# Side-chain swaps in a minibinder against Stabilin-1

The target was a FAS1 domain from mouse Stabilin-1, a scavenger receptor. Its binding site combined a largely hydrophobic strand surface with neighbouring loops.

Target sequence: NGKLLDVLAATANFSTFYGMLLGYANATQRGLEFMDFLEDELTYKTLFVPVNKGFVDNMTLSGPDLELHASNATFLSINASRGTLLPAHSGLSLFISDTGPDNTSLVPLAPGAVVVSHVIVWDIMAFNGIIHALASPL

Starting 64-residue binder: MKHNFTEKEVKEILSELKKYLPPVLQEAVDEIKELDYDQALEALDVILKEFPEAGKKVLKKFNQ

Co-folded model of the target and the binder:
């Protein structure tokens, strides 16, 4: 029902992540460029959005960690399969882990990977991309 | 860097790398070892890129 950022702004359960994106864009040139990427109507991208409950202990995401949540590839639930590698906007790769029914997770293949992040809501469609909701940040 | 590893070598290299990786990636390696060769090799290449010191140690064992 609108562009990716419109969906984020309109969805209460995404407000923590959206606030961090706005802060990143306001604070850094890199953040502004990331926001421009998300706004671009000529590209179709994928955004993984942690729900508010996933941000424990006043947790915040760095700019690179925010950019880890986006891919310039199209990734739909129908395409989700074990072993898929998605390029993240941050330059890292996300491994799609599927260890059973309703157990699809994203694993950054990077030294900073501490926890897996489970997909809890698939295929929230926007005009210029797709949102998948995560239980916790990457 | 492209490598001419056999399917058996890819699995063996992944098993050795597992020892140097964070716990969440150790679980991912177990899944990667069961993928088709092309997918497993692609994931291995990413791990070697992102963990170059572990890769250096492990690949010495298999390049000799």
């Amino acid at each position: 029902n609108g562009k990716l950022l419109d969906v984020l702004a309109a969805t209460a359960n995404f407000s923590t992540f959206y606030g961090m994106l706005l802060g990143y864009a306001n604070a850094t040139q890199r953040g502004l460029e990331f926001m421009d990427f998300l706004e671009d109507e000529l590209t179709y991208k994928t955004l993984f959005v942690p729900v508010n409950k996933g941000f424990v202990d006043n947790m915040t995401l760095s700019g690179p960690d925010l950019e880890l949540h986006a891919s310039n590839a199209t990734f739909l639930s129908i395409n989700a399969s074990r072993g898929t590698l998605l390029p993240a906007h941050s330059g890292l790769s996300l491994f799609i882990s599927d260890t059973g029914p309703d157990n699809t997770s994203l694993v950054p293949l990077a030294p900073g990977a501490v926890v897996v992040s489970h997909v809890i809501v698939w295929d929230i469609m926007a005009f210029n991309g797709i949102i998948h909701a995560l239980a916790s940040p990457l | 860097m492209k490598h001419n590893f056999t399917e058996k070598e890819v699995k063996e290299i992944l098993s050795e790398l597992k020892k140097y990786l964070p716990p969440v990636l150790q679980e991912a390696v177990d899944e990667i070892k069961e993928l088709d060769y092309d997918q497993a090799l692609e994931a291995l290449d990413v791990i070697l890129k992102e963990f170059p010191e572990a890769g250096k140690k492990v690949l010495k064992k298999f390049n000799q």

Every structure and outcome here was computed, and none was measured. Residues numbered above 80 belong to the target, and all others to the binder.

At the start, the binder's helix 2 lay across the target's Phe95 and the loop from Leu109 to Val116, while helix 3 met Leu85, Ser93 and Leu109. Each round altered the working design, meaning the best one so far.

## Round 1: E31Y and A43D

Glu31 in helix 2 lay against Phe95 and Thr99 and hydrogen-bonded to Ser97 and the Asp98 backbone. Ala43 in helix 3 grazed Leu85 and Leu109.

Introduced together, the swaps were a large predicted setback for binding. No reliable bound arrangement emerged. Tyrosine may have disrupted the hydrogen bonds, or aspartate may have put charge against the leucines.

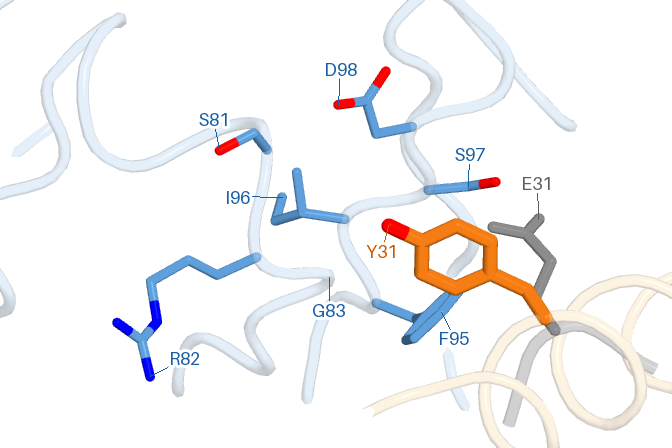
E31Y near the target's Phe95, Ser97 and Asp98, with the old side chain gray, the new one orange and target residues blue. Each close-up shows one of several predicted models, with close polar atoms joined by dashes; the text follows the consensus of the predictions, so the two can differ.

## Round 2: L25F and L35Y

Leu25 in helix 2 rested on Leu109 and Ala113. Leu35, in the following loop, touched Arg82, Gly83 and Phe95.

As a result of these swaps, much predicted affinity was lost. The binder could not be placed with confidence, perhaps because one or both rings crowded spaces that had suited leucine.

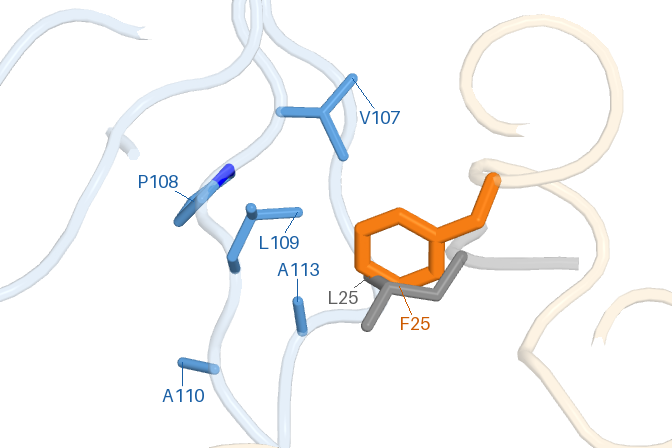
L25F beside the target's Leu109 and Ala113.

## Round 3: L25H and Q39K

Leu25 offered Leu109 and Ala113 only a nonpolar surface. Gln39 in helix 3 brushed Arg82 and Gly83.

The computed affinity conferred by this pair exceeded that of the working design, and both swaps were kept. His25 retained leucine's contacts and hydrogen-bonded to the backbone of Pro108 and Ala110, while Lys39 stayed peripheral. Glu50 and Phe51 gained contact with Leu109, and Val24 left Val115. Histidine's ability to both pack and bond was a plausible explanation, though it was not tested alone.

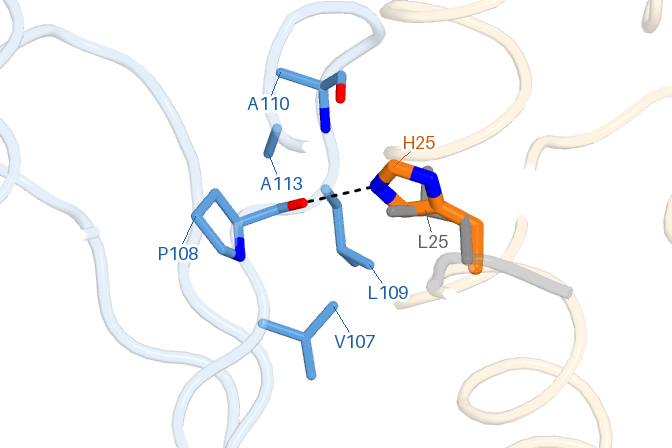
L25H with the target's Pro108, Leu109, Ala110 and Ala113.

## Round 4: A43I and F51G

Ala43 just reached Leu85. Phe51, in the loop after helix 3, covered Leu109, Ala110 and Pro111.

For this variant, expected binding was far weaker than the working design's, and its placement was uncertain. Glycine probably left the target loop uncovered, and isoleucine may have been too bulky at position 43.

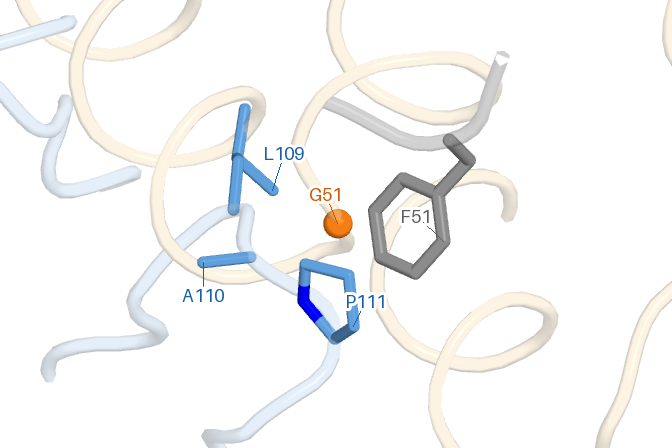
F51G laid onto the earlier design's pose, near the target's Leu109, Ala110 and Pro111.

## Round 5: L35T and I47K

Leu35 sat against Arg82 and Gly83, while Ile47 in helix 3 lightly touched Leu109.

In terms of predicted binding, the pair made the binder far inferior to the working design. No dependable complex was modelled. Threonine may have been too short, or lysine may have disturbed the binder's own hydrophobic packing.

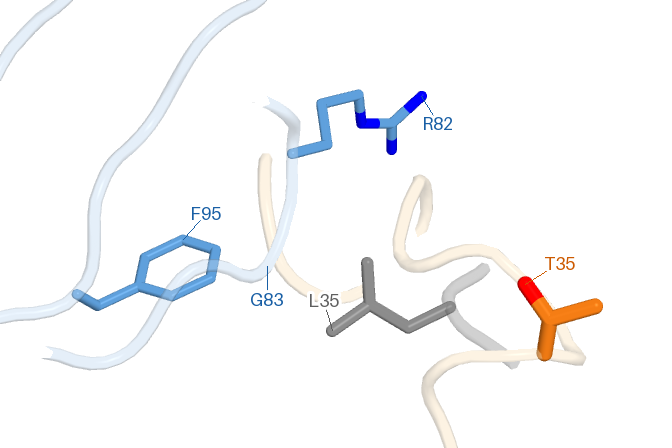
L35T superimposed on the earlier design's pose, near the target's Arg82, Gly83 and Phe95.

## Round 6: A28V, A43T and N63G

Ala28 in helix 2 touched Phe95, and Ala43 skimmed Leu85. Asn63, in the binder's tail, had no lasting target contact.

The trio seemed to help predicted binding and entered the working design. Val28 reached both Phe95 and Val107, Thr43 met Phe95, and Gly63 stayed clear. Val24 regained Val115, while Glu31 left Thr99 and Val46 left Ser93. Modestly larger side chains probably filled space around Phe95, although their separate contributions were unknown.

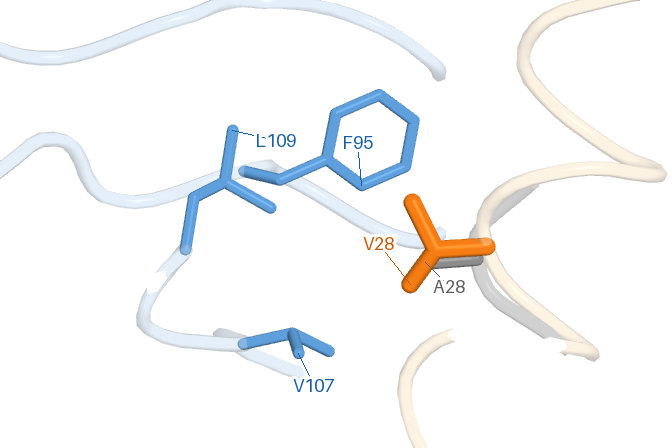
A28V beside the target's Phe95 and Val107.

## Round 7: V46T and E50Q

Val46 and Glu50, a turn apart in helix 3, both leaned on Leu109.

Introduced into this binder, the pair was a major setback for predicted binding. Both new residues still touched Leu109, though His25 lost Ala113. A hydroxyl beside leucine or the missing negative charge may have mattered, but the contacts hardly explained so large a drop.

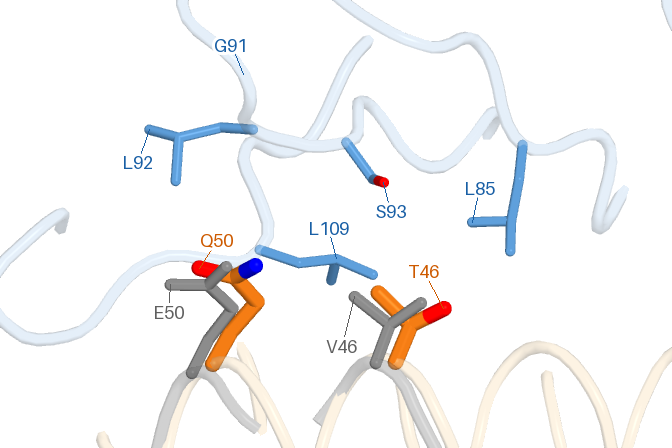
V46T and E50Q near the target's Leu85, Ser93 and Leu109.

## Round 8: F5W and V46T

Phe5, near the binder's N-terminus, made no steady target contact. Val46 lay against Leu109.

With these swaps, predicted affinity was lost. Trp5 stayed off the target and Thr46 still met Leu109. Threonine resembles valine in shape but is more polar, which may have suited leucine less well. Tryptophan could also have acted through the binder's fold.

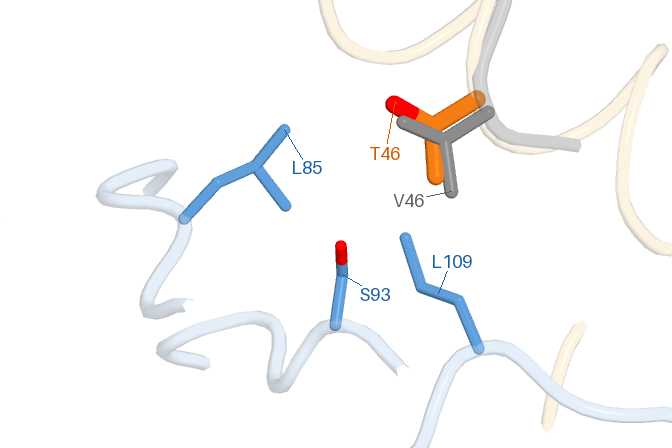
V46T with the target's Leu85, Ser93 and Leu109.

## Round 9: H3Y, E50Q and F51L

His3, in the N-terminal loop, had no steady target partner. Glu50 touched Leu109, and Phe51 spanned Leu109 to Pro111.

The modelled affinity of this variant trailed the working design's by a wide margin, and no trustworthy pose was found. Losing the broad ring and its neighbouring charge may have loosened this end of the interface.

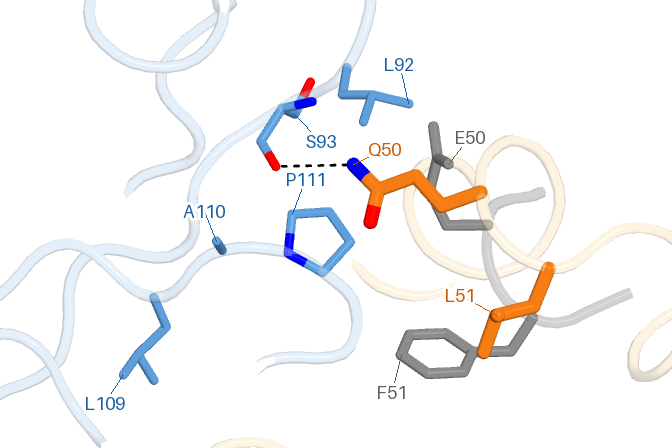
E50Q and F51L near the target's Leu109, Ala110 and Pro111.

## Round 10: H25F and F51V

His25 bonded to the Pro108 and Ala110 backbone and touched Leu109 and Ala113. Phe51 lay over Leu109, Ala110 and Pro111.

For this variant, expected binding was much weaker than the working design's. Phe25 kept the packing but could not form the hydrogen bonds, and Val51 fell short of Leu109. Glu31 also lost a salt bridge to Arg82. New contacts, Ile47 with Leu109 and Glu50 with Leu92, apparently did not compensate.

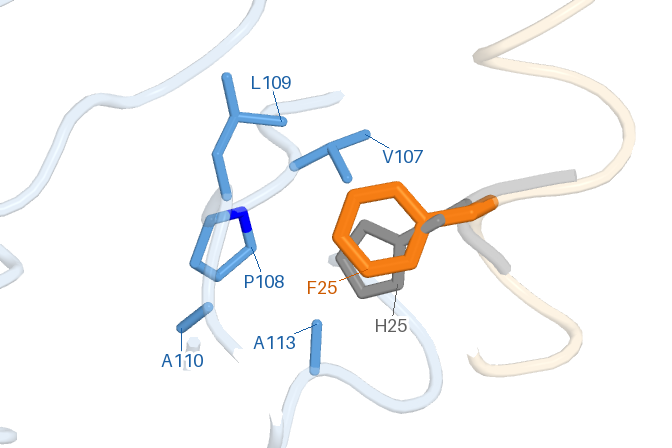
H25F beside the target's Pro108, Leu109, Ala110 and Ala113.

## Round 11: L35I and F51A

Leu35 contacted Arg82 and Gly83, and Phe51 covered the stretch from Leu109 to Pro111.

The swaps left the binder far inferior to the working design in predicted binding. Ile35 lost steady contact, Ala51 reached only Pro111, and the binder shifted. Leu21 met Leu109, and Pro22 and Val24 met Val107, but Val24 left Val114 and Val115, and His25 lost its Ala110 bond. The original side chains had probably helped hold the binder in register.

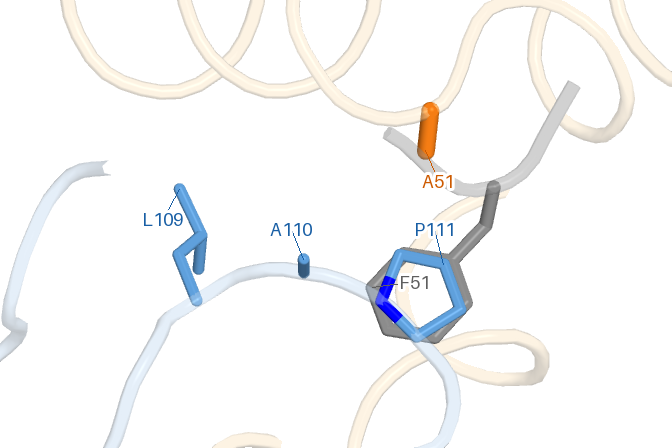
F51A near the target's Leu109, Ala110 and Pro111.

## Round 12: M1Q and P22D

Met1 had no regular target contact. Pro22, in the loop before helix 2, only grazed Pro111.

This pair appeared to help computed binding and was carried forward. Gln1 remained off the target, while Asp22 settled against Val114. Val24 traded Val115 for Val116, and His25 gained Val107 but lost its Ala110 bond. Aspartate often stabilizes the start of a helix, so it may have reseated helix 2, though the swap was not isolated.

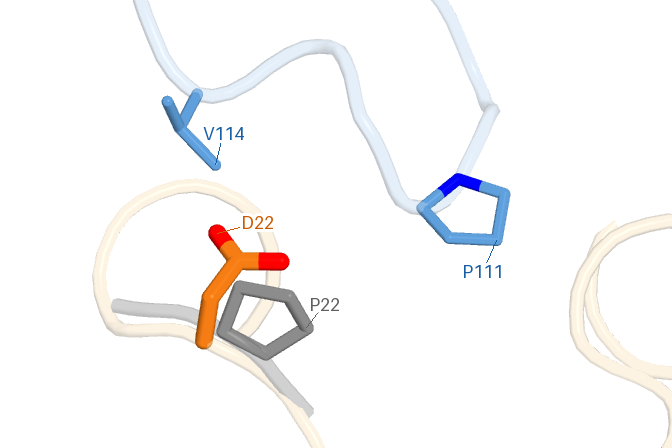
P22D with the target's Pro111 and Val114.

## Round 13: E42K and F51L

Glu42 in helix 3 rested on Leu85, and Phe51 on Leu109, Ala110 and Pro111.

Together, these swaps were a severe predicted setback for binding. Lys42 lost steady contact, although Leu51 kept phenylalanine's partners. Asp22 left Val114 and His25 left Val107. Lys39 and Glu50 gained hydrogen bonds to the Arg82 and Ser93 backbone, respectively, and Val46 met Leu85. The charge reversal or leucine's smaller surface may have outweighed these additions.

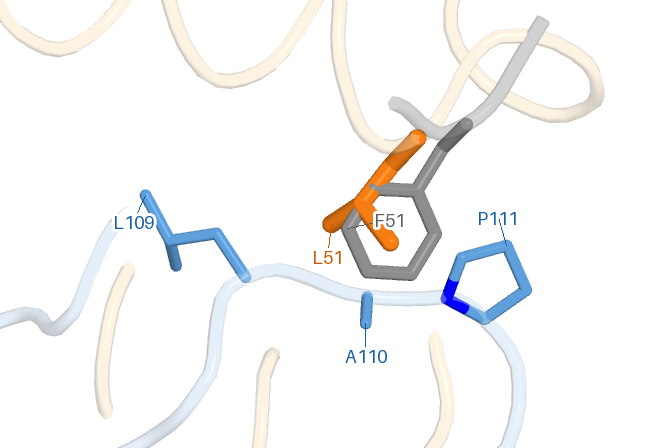
F51L beside the target's Leu109, Ala110 and Pro111.

## Round 14: H3Y, V46T and E50Q

His3 lacked a stable target contact, while Val46 and Glu50 shared Leu109.

As a result of the three swaps, predicted affinity fell. Tyr3 stayed clear, Thr46 moved from Leu109 to Leu85, and Gln50 added Leu92. Giving up valine's nonpolar contact with Leu109 was one possible cause.

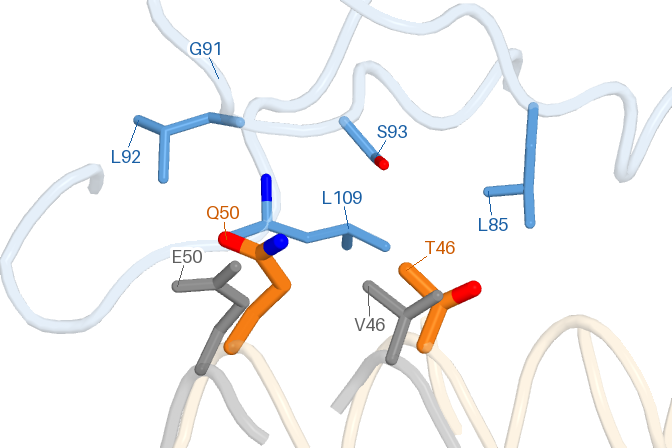
V46T and E50Q among the target's Leu85, Leu92 and Leu109.

## Round 15: V46T, K49S and E50Q

Val46 and Glu50 flanked Leu109. Lys49, between them in helix 3, did not steadily touch the target.

The expected affinity conferred by this set trailed that of the working design. Thr46 again turned to Leu85, Gln50 touched Leu92 and Leu109, and Ser49 stayed off the target. The repeated pattern suggested that at least one of Val46 and Glu50 mattered.

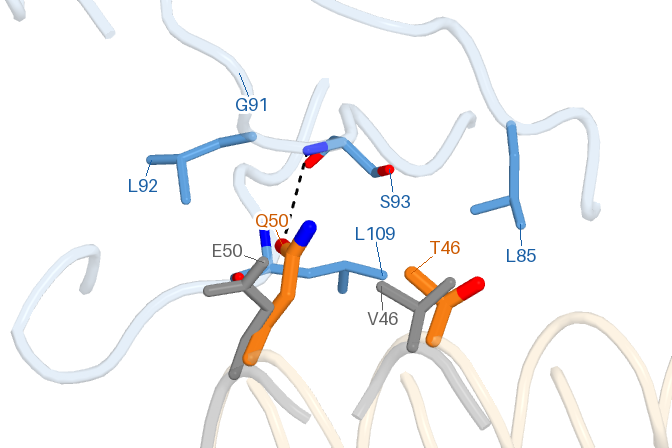
V46T and E50Q near the target's Leu85, Leu92 and Leu109.

## Round 16: K49S and E50Q

Lys49 had no persistent target partner, and Glu50 touched Leu109.

For this variant, predicted binding was weaker than the working design's, even with Val46 intact. Ser49 made no steady contact and Gln50 still met Leu109, so the contacts offered no explanation. Glutamate's charge may have been useful, or serine may have weakened the helix.

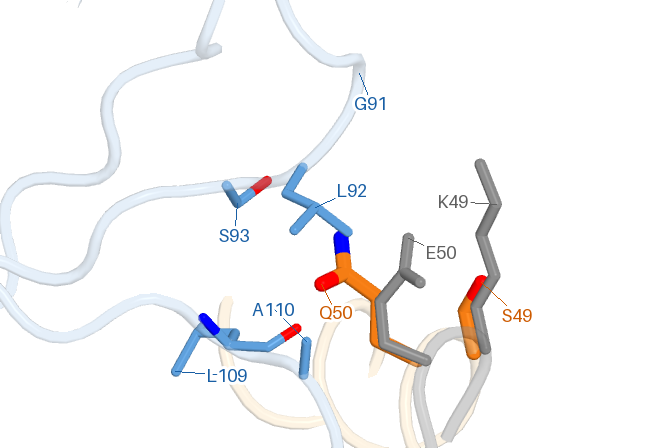
K49S and E50Q near the target's Leu92, Ser93 and Leu109.

## What the target wants from a binder

The best design came from round 12 and carried M1Q, P22D, L25H, A28V, Q39K, A43T and N63G. Its predicted binding was far better than the starting design's, with a confidently modelled interface.

Final sequence: QKHNFTEKEVKEILSELKKYLDPVHQEVVDEIKELDYDKALETLDVILKEFPEAGKKVLKKFGQ

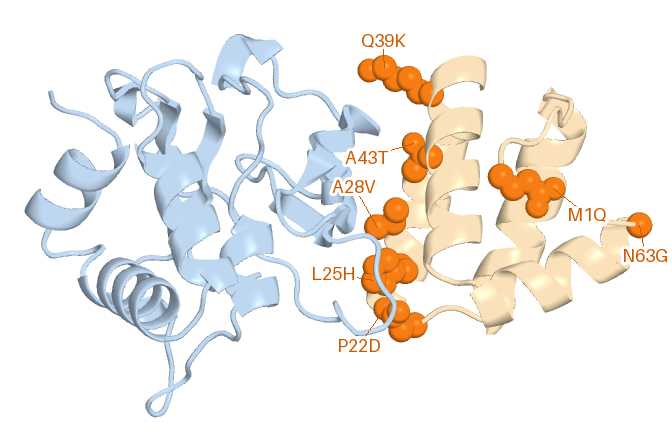
The final complex, with the target pale blue, the binder pale orange and side chains that differ from the start as orange spheres.

Because swaps always came in groups, preferences at single positions remained inferences. Around the target's Phe95, the predictions favored compact packing from the binder's Val28, Ile32 and Thr43, with Glu31 bonding to Ser97 and the Asp98 backbone. Leu35 and Glu42 covered the edge at Gly83 and Leu85.

Along the target's Pro108 to Val116 stretch, they favored a residue that both packs and hydrogen-bonds at position 25, as histidine did, and a broad aromatic ring at 51. Val46 and Glu50 completed the cover over Leu109, while Asp22 and Val24 met Val114.

The predictions disfavored every variant that shrank Phe51, replaced Leu35, put phenylalanine at 25, made Val46 polar, or removed or reversed the negative charge at 31, 42 or 50.